The target is the bacterial flagellar basal body rod protein FlgC.

Target sequence: MSEFNLFRLAGSGMDAQRIVLDVTAENIAGADAWTPRGVYRRRVAELSLDDRFGGLVQARVRESAEPVRWRYDPGNPRAERAGVHRGFVALSPVDTVAEMVALLNAERNYEADAAVLGVVKSGITHALDVERP

Starting nanobody, numbered sequentially along the chain: QVQLQESGGGLVQAGGSLRLSCAASGISLKYAVVAWYRQTPGKQRERIAIIANPSLIWYVDSVKGRFTISRDDAKNTMYLQMNSLIPEDTAVYYCNLIQNRGGRNQNFWGRGTQVTVSS

The two are predicted to dock like this:
Amino acid sequence: MSEFNLFRLAGSGMDAQRIVLDVTAENIAGADAWTPRGVYRRRVAELSLDDRFGGLVQARVRESAEPVRWRYDPGNPRAERAGVHRGFVALSPVDTVAEMVALLNAERNYEADAAVLGVVKSGITHALDVERP
Amino acid sequence: QVQLQESGGGLVQAGGSLRLSCAASGISLKYAVVAWYRQTPGKQRERIAIIANPSLIWYVDSVKGRFTISRDDAKNTMYLQMNSLIPEDTAVYYCNLIQNRGGRNQNFWGRGTQVTVSS
């Protein structure tokens, strides 16, 4: 395995973190949105190392299984009109404070991956002397 | 003032294990890139492991499967678990912390700890 594999790994890490940023931003934007079909469901970007490609970071996006939350608010026009949740309004399971922290973390992780890319890129430019400054 | 201090080095028999630690002060490891290097006399310093986050971890081929880099952000300490040691692993081991500030990488280095693997 060469230092070029670290270069590709860092690049894929940056791409994966951009997906995390996008998903987290979508969760924040959707947390209080009202739609004809109901409340926004949280999306999750799951990162993994995929060894099939010589060590690449991959992101998979899925909808979370977290259930909607219920608040008693019978005067609300969106309150359920029948059933076990009559008088309750469905709320998104998204915790926007947690999503904002996750957004900051993803930005910081992106910068760390970019720093790795920079270290490897400098080493490649000085390919004759990875052992000497 | 940033300081990195390695510990856990020493003499060990071939096939043995050591755990190196590097405690950081004056800088947070959180979101920093952490790495381990080693140097043998007469040779240039070699990068052997790097971690940027749990999804971005790399090892040089000569140590892959035997060494594990990790960190504990709460203790502001990074680690290198070294298993199945061989005499060729004999070197001074250095911890390295890389922080990007304003688009520029800043590198901080520990003083090194000697690891000696006997036959």

All structures and outcomes here are computed predictions rather than measurements, and real binding may differ.

## Step 1: positions 31, 53 and 55

The binder edits Tyr31Phe, Asn53Ser and Ser55Asn are predicted to weaken binding greatly. In the starting binder, Tyr31 hydrogen-bonds to target Asn105, Asn53 hydrogen-bonds to target Asp113, and Ser55 rests against target Leu47. The variant cannot be placed reliably, so there are no new contacts to explain the loss. The starting design remains the parent sequence.

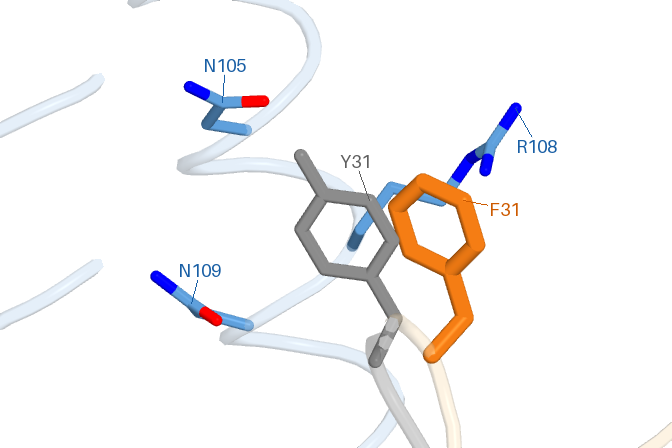
Tyr31Phe overlaid on the earlier pose, with the old side chain gray, the new one orange, and target Asn105, Arg108 and Asn109 blue. Only one of the repeated predictions is pictured each time, with dashes for its possible hydrogen bonds; the text counts only contacts that most of the models share.

## Step 2: positions 31, 50 and 59

With Tyr31Phe, Ile50Leu and Tyr59Arg, the modelled interface improves. In CDR1, Phe31 lacks the hydroxyl that bonded to target Asn105, but its ring still lies against target Asn105 and Arg108 and adds Asn109. In CDR2, Leu50 covers target Leu6 and Val116 as isoleucine did, while position 59 makes no lasting contact before or after. Binder Leu56 trades target Val116 for Val57. A better nonpolar fit may explain the gain, though no edit is isolated. This variant becomes the parent sequence.

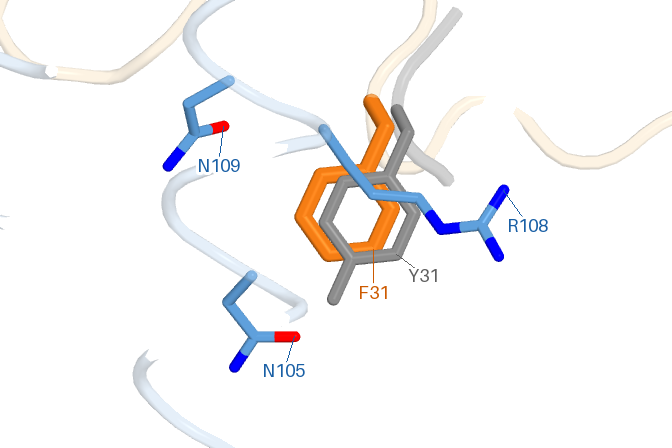
Tyr31Phe beside target Asn105, Arg108 and Asn109.

## Step 3: positions 50, 53 and 55

Leu50Ile, Asn53Ser and Ser55Asn are predicted to impair binding severely. In the parent sequence, Leu50 meets target Leu6 and Val116, Asn53 bonds to target Asp113, and Ser55 touches target Leu47. As in step 1, which also combines Ile50, Ser53 and Asn55, no dependable complex emerges to show why. The edits are dropped.

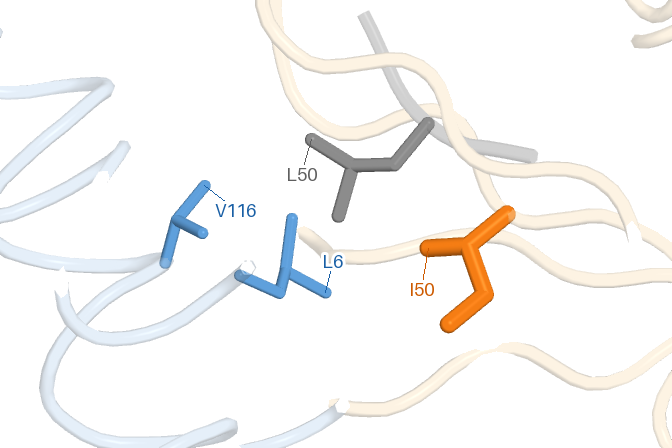
Leu50Ile with target Leu6 and Val116.

## Step 4: positions 55, 56 and 98

After Ser55Gly, Leu56Pro and Ile98Val, the modelled interface deteriorates sharply. Gly55 loses target Leu47. Leu56 reached target Leu9, Val57 and Asp113, whereas Pro56 meets target Met1, Leu6 and Leu9. Val98 keeps the contact with target Val119. The binder shifts, and its Phe31 leaves target Asn105 and Asn109. A flexible glycine beside a constrained proline may reshape CDR2. The parent sequence stays.

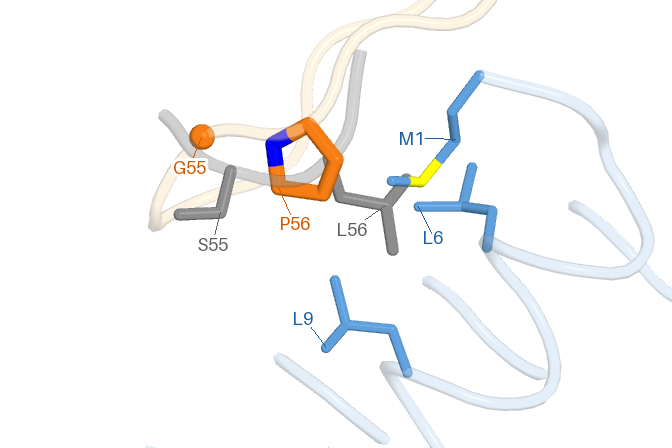
Leu56Pro and Ser55Gly near target Met1, Leu6 and Leu9, with the old binder overlaid on the new pose.

## Step 5: positions 31, 53 and 55

Phe31Tyr, Asn53Tyr and Ser55Ile leave predicted binding about the same. Tyr31 recovers the hydrogen bond to target Asn105. Tyr53 keeps a bond to target Asp113 and also lies against target Gln17 and Asn109, while Ile55 stays on target Leu47. Binder Leu56 loses its contact with target Asp113. The added contacts bring no net gain, and the edits are not kept.

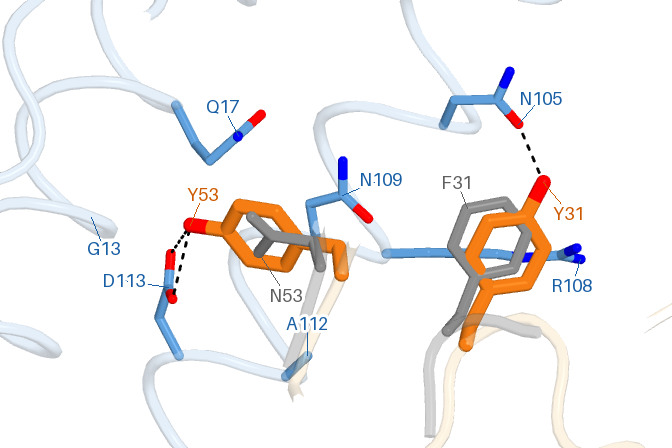
Asn53Tyr and Phe31Tyr among target Gln17, Asn105, Arg108, Asn109 and Asp113.

## Step 6: positions 33, 55 and 100

A binder carrying Val33Leu, Ser55Arg and Asn100Lys is far less likely to bind, by the model. In the parent sequence, Val33 sits against target Ala112 and Val116, Ser55 meets target Leu47, and Asn100 grazes target Glu111 and Ala115. Leucine may be too bulky so close to the target helix, but without a reliable placement this is a guess. All three edits are discarded.

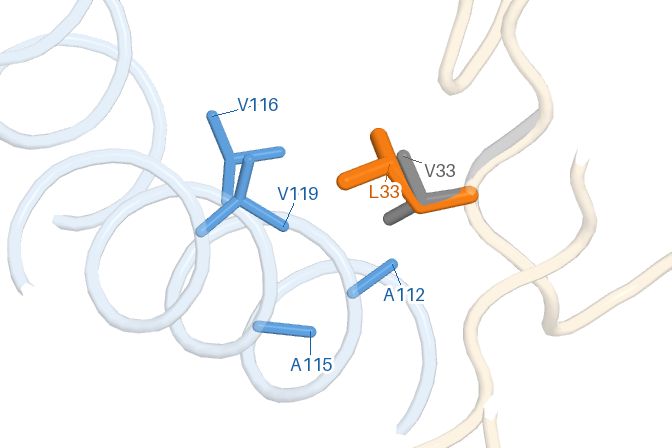
Val33Leu overlaid on the earlier pose, facing target Ala112, Ala115, Val116 and Val119.

## Step 7: positions 31, 50 and 58

Phe31Tyr, Leu50Ile and Trp58Gln are predicted to weaken binding drastically, leaving no trustworthy complex. The first two edits restore starting residues, near target Asn105 and Val116 respectively. The third removes a broad ring from target Leu6 and Leu9. Polar glutamine plausibly covers those leucines poorly, although its effect is not separated from the reversions. The parent sequence is unchanged.

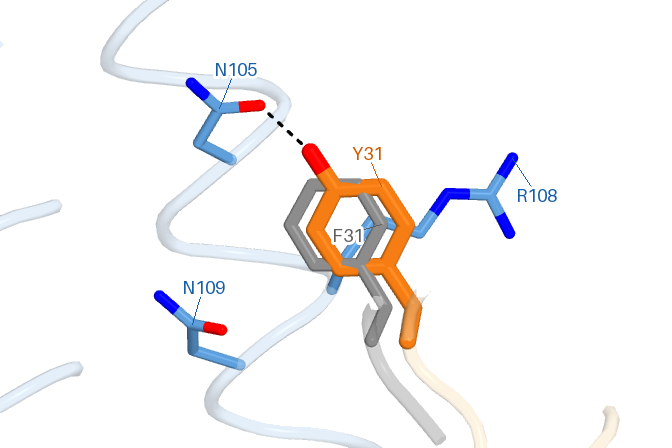
Phe31Tyr next to target Asn105, Arg108 and Asn109.

## Step 8: positions 31, 33 and 105

Phe31His, Val33Ala and Asn105Arg are predicted to impair binding heavily. In the parent sequence, Phe31 and Val33 line the target helix from Asn105 to Val116, and the binder's own Asn105 hydrogen-bonds to the backbone of target Ala115. A more polar ring and a shorter side chain could loosen that packing, but the variant's position is too uncertain to tell. Nothing carries forward.

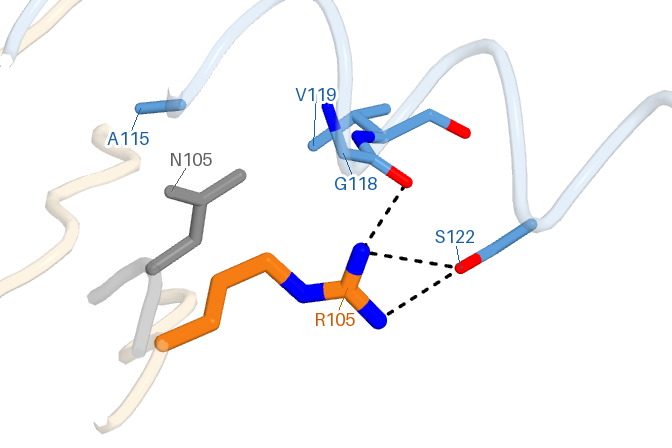
Binder Asn105Arg near target Ala115, Gly118, Val119 and Ser122.

## Step 9: positions 31, 53 and 58

By the model, Phe31Tyr, Asn53Thr and Trp58Gln make the nanobody much less likely to bind. The old residues contact target Asn105, Arg108 and Asn109 from position 31, Asp113 from 53, and Leu6 and Leu9 from 58. The new contacts cannot be established. Suspicion again falls on the missing tryptophan, though Tyr31 is also shared with step 7. The parent sequence stands.

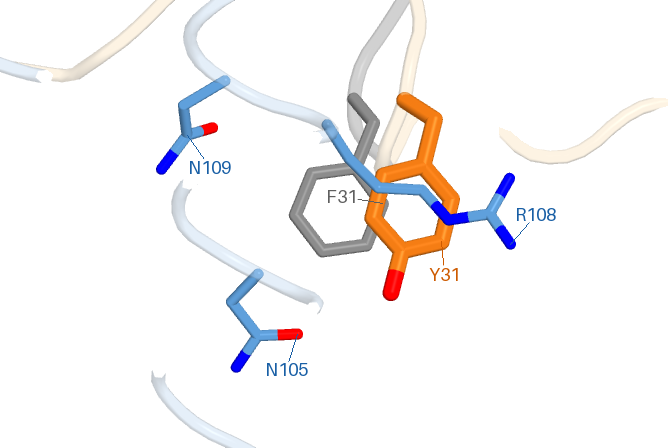
Phe31Tyr superimposed on the earlier pose, with target Asn105, Arg108 and Asn109.

## Step 10: positions 31, 58 and 98

Phe31Thr, Trp58Phe and Ile98Arg are predicted to weaken binding greatly. They remove the ring beside target Arg108, shrink the one over target Leu6 and Leu9, and put a charge where isoleucine met target Val119. No clear binding arrangement results, perhaps because nonpolar packing suffers in several places at once. The variant is set aside.

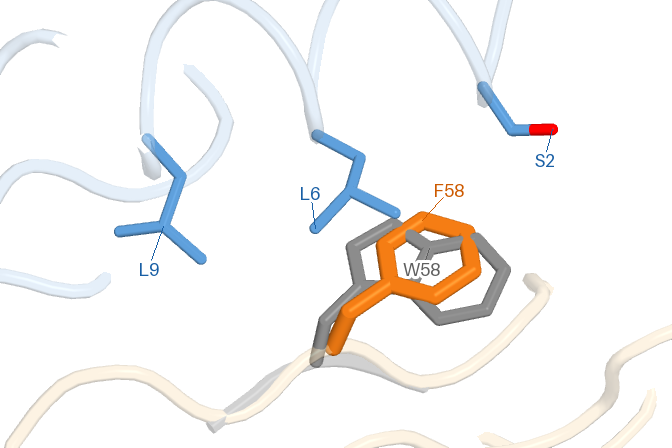
Trp58Phe overlaid on the earlier pose, beside target Ser2, Leu6 and Leu9.

## Step 11: positions 52, 55 and 56

With Ala52Asn, Ser55Phe and Leu56Met, the modelled interface is about as good as before. Asn52 keeps target Ala112, adds Val116 and hydrogen-bonds to target Asp113, while binder Asn53 loses its own bond there. Phe55 leaves target Leu47, and Met56 keeps target Leu9 but exchanges Val57 and Asp113 for Ala10. The binder shifts, its Trp58 now bonding to the backbone of target Met1. Gains and losses appear to cancel, and the parent sequence is retained.

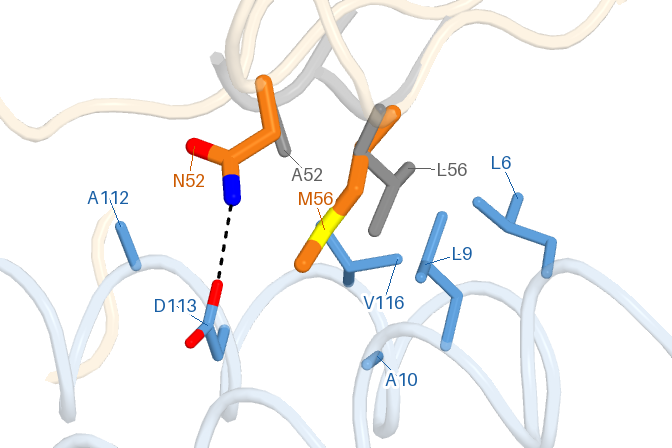
Leu56Met and Ala52Asn with target Leu9, Ala10, Ala112, Asp113 and Val116, the old binder overlaid on the new pose.

## Step 12: positions 55, 100 and 105

Ser55Tyr, Asn100Lys and Asn105Ser make little difference to predicted binding. Tyr55 keeps target Leu47 and adds Ser48. In CDR3, Ser105 gives up the hydrogen bond to target Ala115, but Lys100 settles against that alanine and the backbone of binder Gly102 bonds to target Glu111. Binder Ile98 loses target Val119. CDR3 seems able to trade contacts at little cost. These edits are not adopted.

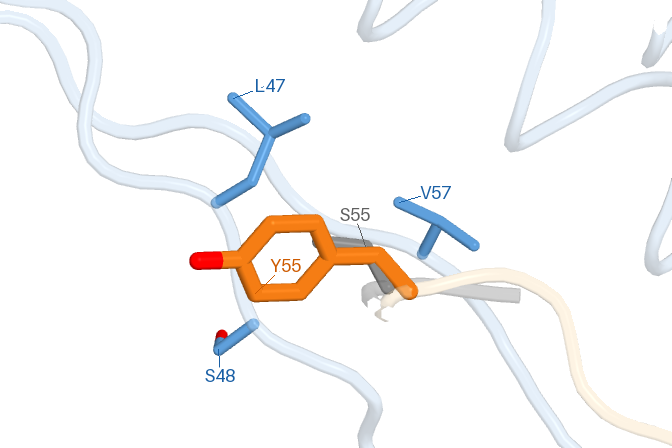
Ser55Tyr alongside target Leu47, Ser48 and Val57.

## Step 13: positions 53, 55 and 107

Asn53Ser, Ser55Asn and Asn107Glu are predicted to strengthen binding. Asn53 already bonded to target Asp113, but Ser53 engages it through both side chain and backbone, and also touches target Asn109. Asn55 stays against target Leu47 and adds a hydrogen bond to its backbone, a natural partner for an amide. Position 107 has no lasting contact in either form, and binder Asn105 loosens from target Ala115.

The same Ser53 and Asn55 fare badly in steps 1 and 3, where the binder has Ile50 and Asn107. Their value therefore seems to depend on Leu50, Glu107 or both, in a way the contacts do not explain. This variant becomes the parent sequence.

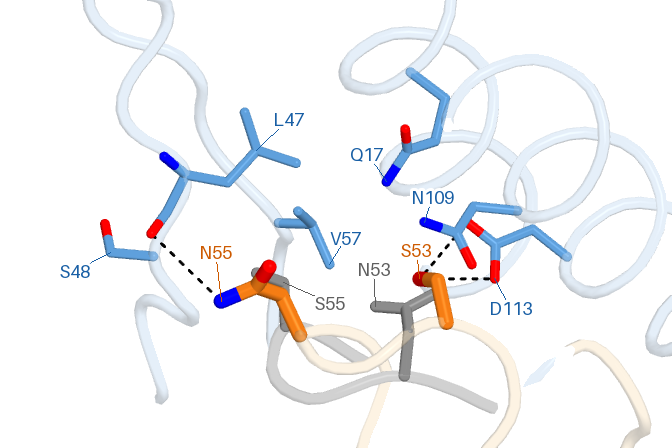
Asn53Ser and Ser55Asn with target Leu47, Ser48, Asn109 and Asp113.

## Step 14: positions 31, 52 and 105

Phe31Gln, Ala52Arg and Asn105Val leave the nanobody far less likely to bind, by the model. In the parent sequence, Ala52 fits against target Ala112 and Asp113, Phe31 covers target Asn105, Arg108 and Asn109, and binder Asn105 only skims the helix. Crowding by arginine and loss of the ring are plausible causes, with no dependable complex to confirm either. The edits are dropped.

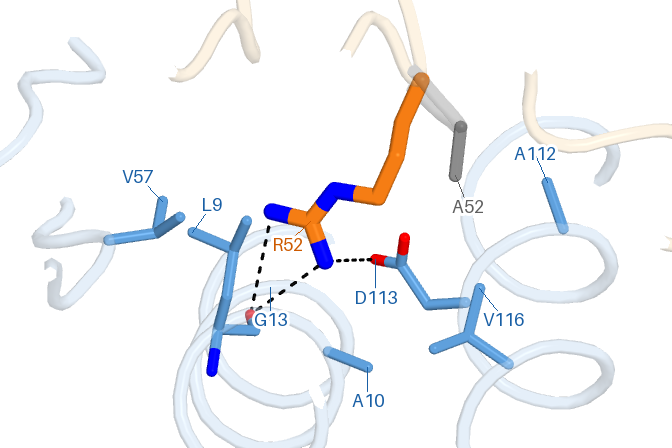
Ala52Arg among target Leu9, Ala10, Ala112, Asp113 and Val116.

## Step 15: positions 53, 56 and 57

Ser53Trp, Leu56Ile and Ile57Arg are predicted to impair binding severely, and the binder's placement becomes uncertain. Tryptophan removes the hydroxyl that bonded to target Asp113, though bulk alone is a weak explanation, since Tyr53 is tolerated in step 5. Isoleucine's branching may fit poorly where Leu56 met target Leu9, Ala10, Val57 and Asp113. Binder Ile57 only brushed target Leu9 and Leu49. The parent sequence stays.

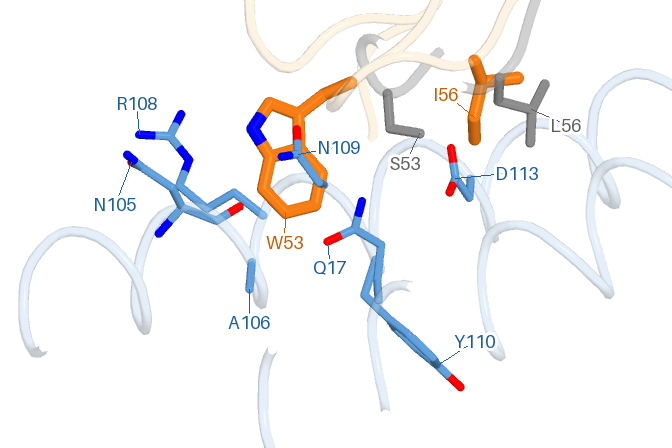
Leu56Ile and Ser53Trp overlaid on the earlier pose, near target Gln17, Asn109, Tyr110 and Asp113.

## Step 16: positions 31, 55 and 58

The modelled interface deteriorates with Phe31Tyr, Asn55Gly and Trp58Gln. Tyr31 adds a hydrogen bond to target Asn105, but Gly55 loses both its bond to and its packing against target Leu47. Gln58 keeps target Leu6 without reaching Leu9, and binder Arg47 comes off target Leu6. Thinner coverage of these leucines probably outweighs the added bond. The variant is not kept.

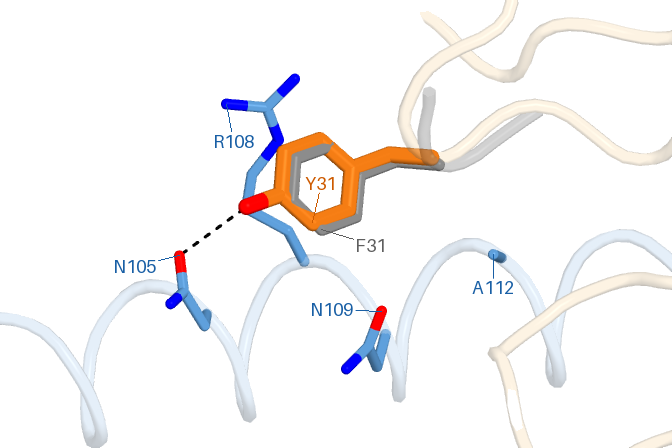
Phe31Tyr facing target Asn105, Arg108, Asn109 and Ala112.

## Step 17: positions 31, 52 and 53

Phe31Thr, Ala52Val and Ser53Arg are predicted to weaken binding greatly. Thr31 loses the ring's contacts, Val52 keeps target Ala112 but not Asp113, and Arg53 replaces serine's hydrogen bonds to target Asp113 with a salt bridge. The binder shifts, its Asn55 leaving target Leu47 and its Leu56 leaving target Ala10. The charge pair apparently cannot make up for these losses, and the parent sequence stands.

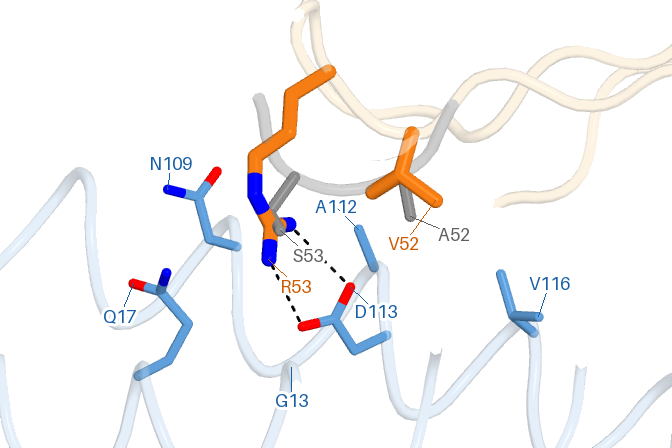
Ser53Arg and Ala52Val beside target Asn109, Ala112, Asp113 and Val116.

## Step 18: positions 31, 50 and 56

With Phe31Leu, Leu50Val and Leu56Lys, the nanobody is much less likely to bind, by the model. The edits remove the ring beside target Arg108, shorten the side chain on target Val116, and introduce a charge where leucine met target Leu9, Ala10, Val57 and Asp113. That mostly nonpolar site may disfavor lysine despite the aspartate, though no reliable complex shows this. The edits are discarded.

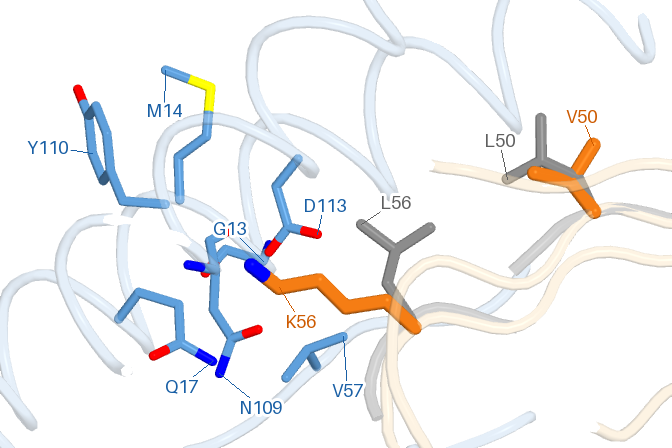
Leu56Lys and Leu50Val overlaid on the earlier pose, with target Gly13, Gln17, Val57 and Asp113.

## The resulting design

The best design comes from step 13 and is predicted to bind far better than the start. It carries Tyr31Phe, Ile50Leu and Tyr59Arg from step 2, plus Asn53Ser, Ser55Asn and Asn107Glu, and its interface is modelled with confidence.

Final sequence: QVQLQESGGGLVQAGGSLRLSCAASGISLKFAVVAWYRQTPGKQRERIALIASPNLIWRVDSVKGRFTISRDDAKNTMYLQMNSLIPEDTAVYYCNLIQNRGGRNQEFWGRGTQVTVSS

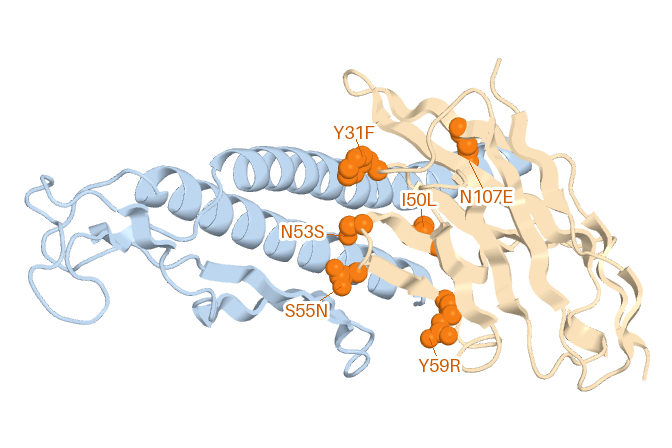
The whole final complex, with the target pale blue, the binder pale orange, and side chains that differ from the start as orange spheres.

## What FlgC asks of a binder

The predictions favor nonpolar coverage of the target's helices. Binder Trp58 covers target Leu6 and Leu9, and binder Leu56 fits among target Leu9, Ala10 and Val57. Binder Val33, Leu50, Ala52 and Ile98 follow the stripe of target Ala112, Val116 and Val119. At binder position 31, the predictions favor phenylalanine or tyrosine against target Asn105, Arg108 and Asn109, with the hydroxyl apparently optional.

Around this core, they favor a hydrogen-bond donor for target Asp113 and an amide for the backbone of target Leu47, supplied by binder Ser53 and Asn55 in the company of Leu50 and Glu107. Framework Arg47 and Lys64 add salt bridges to target Glu3 and Asp51, though neither is tested by an edit.

The predictions disfavor variants that replace binder Trp58 or Val33, lose the six-membered ring at 31, put arginine at 52 or glycine at 55, or put proline, isoleucine or lysine at 56. Because the edits come in groups, each of these preferences is an inference from combinations.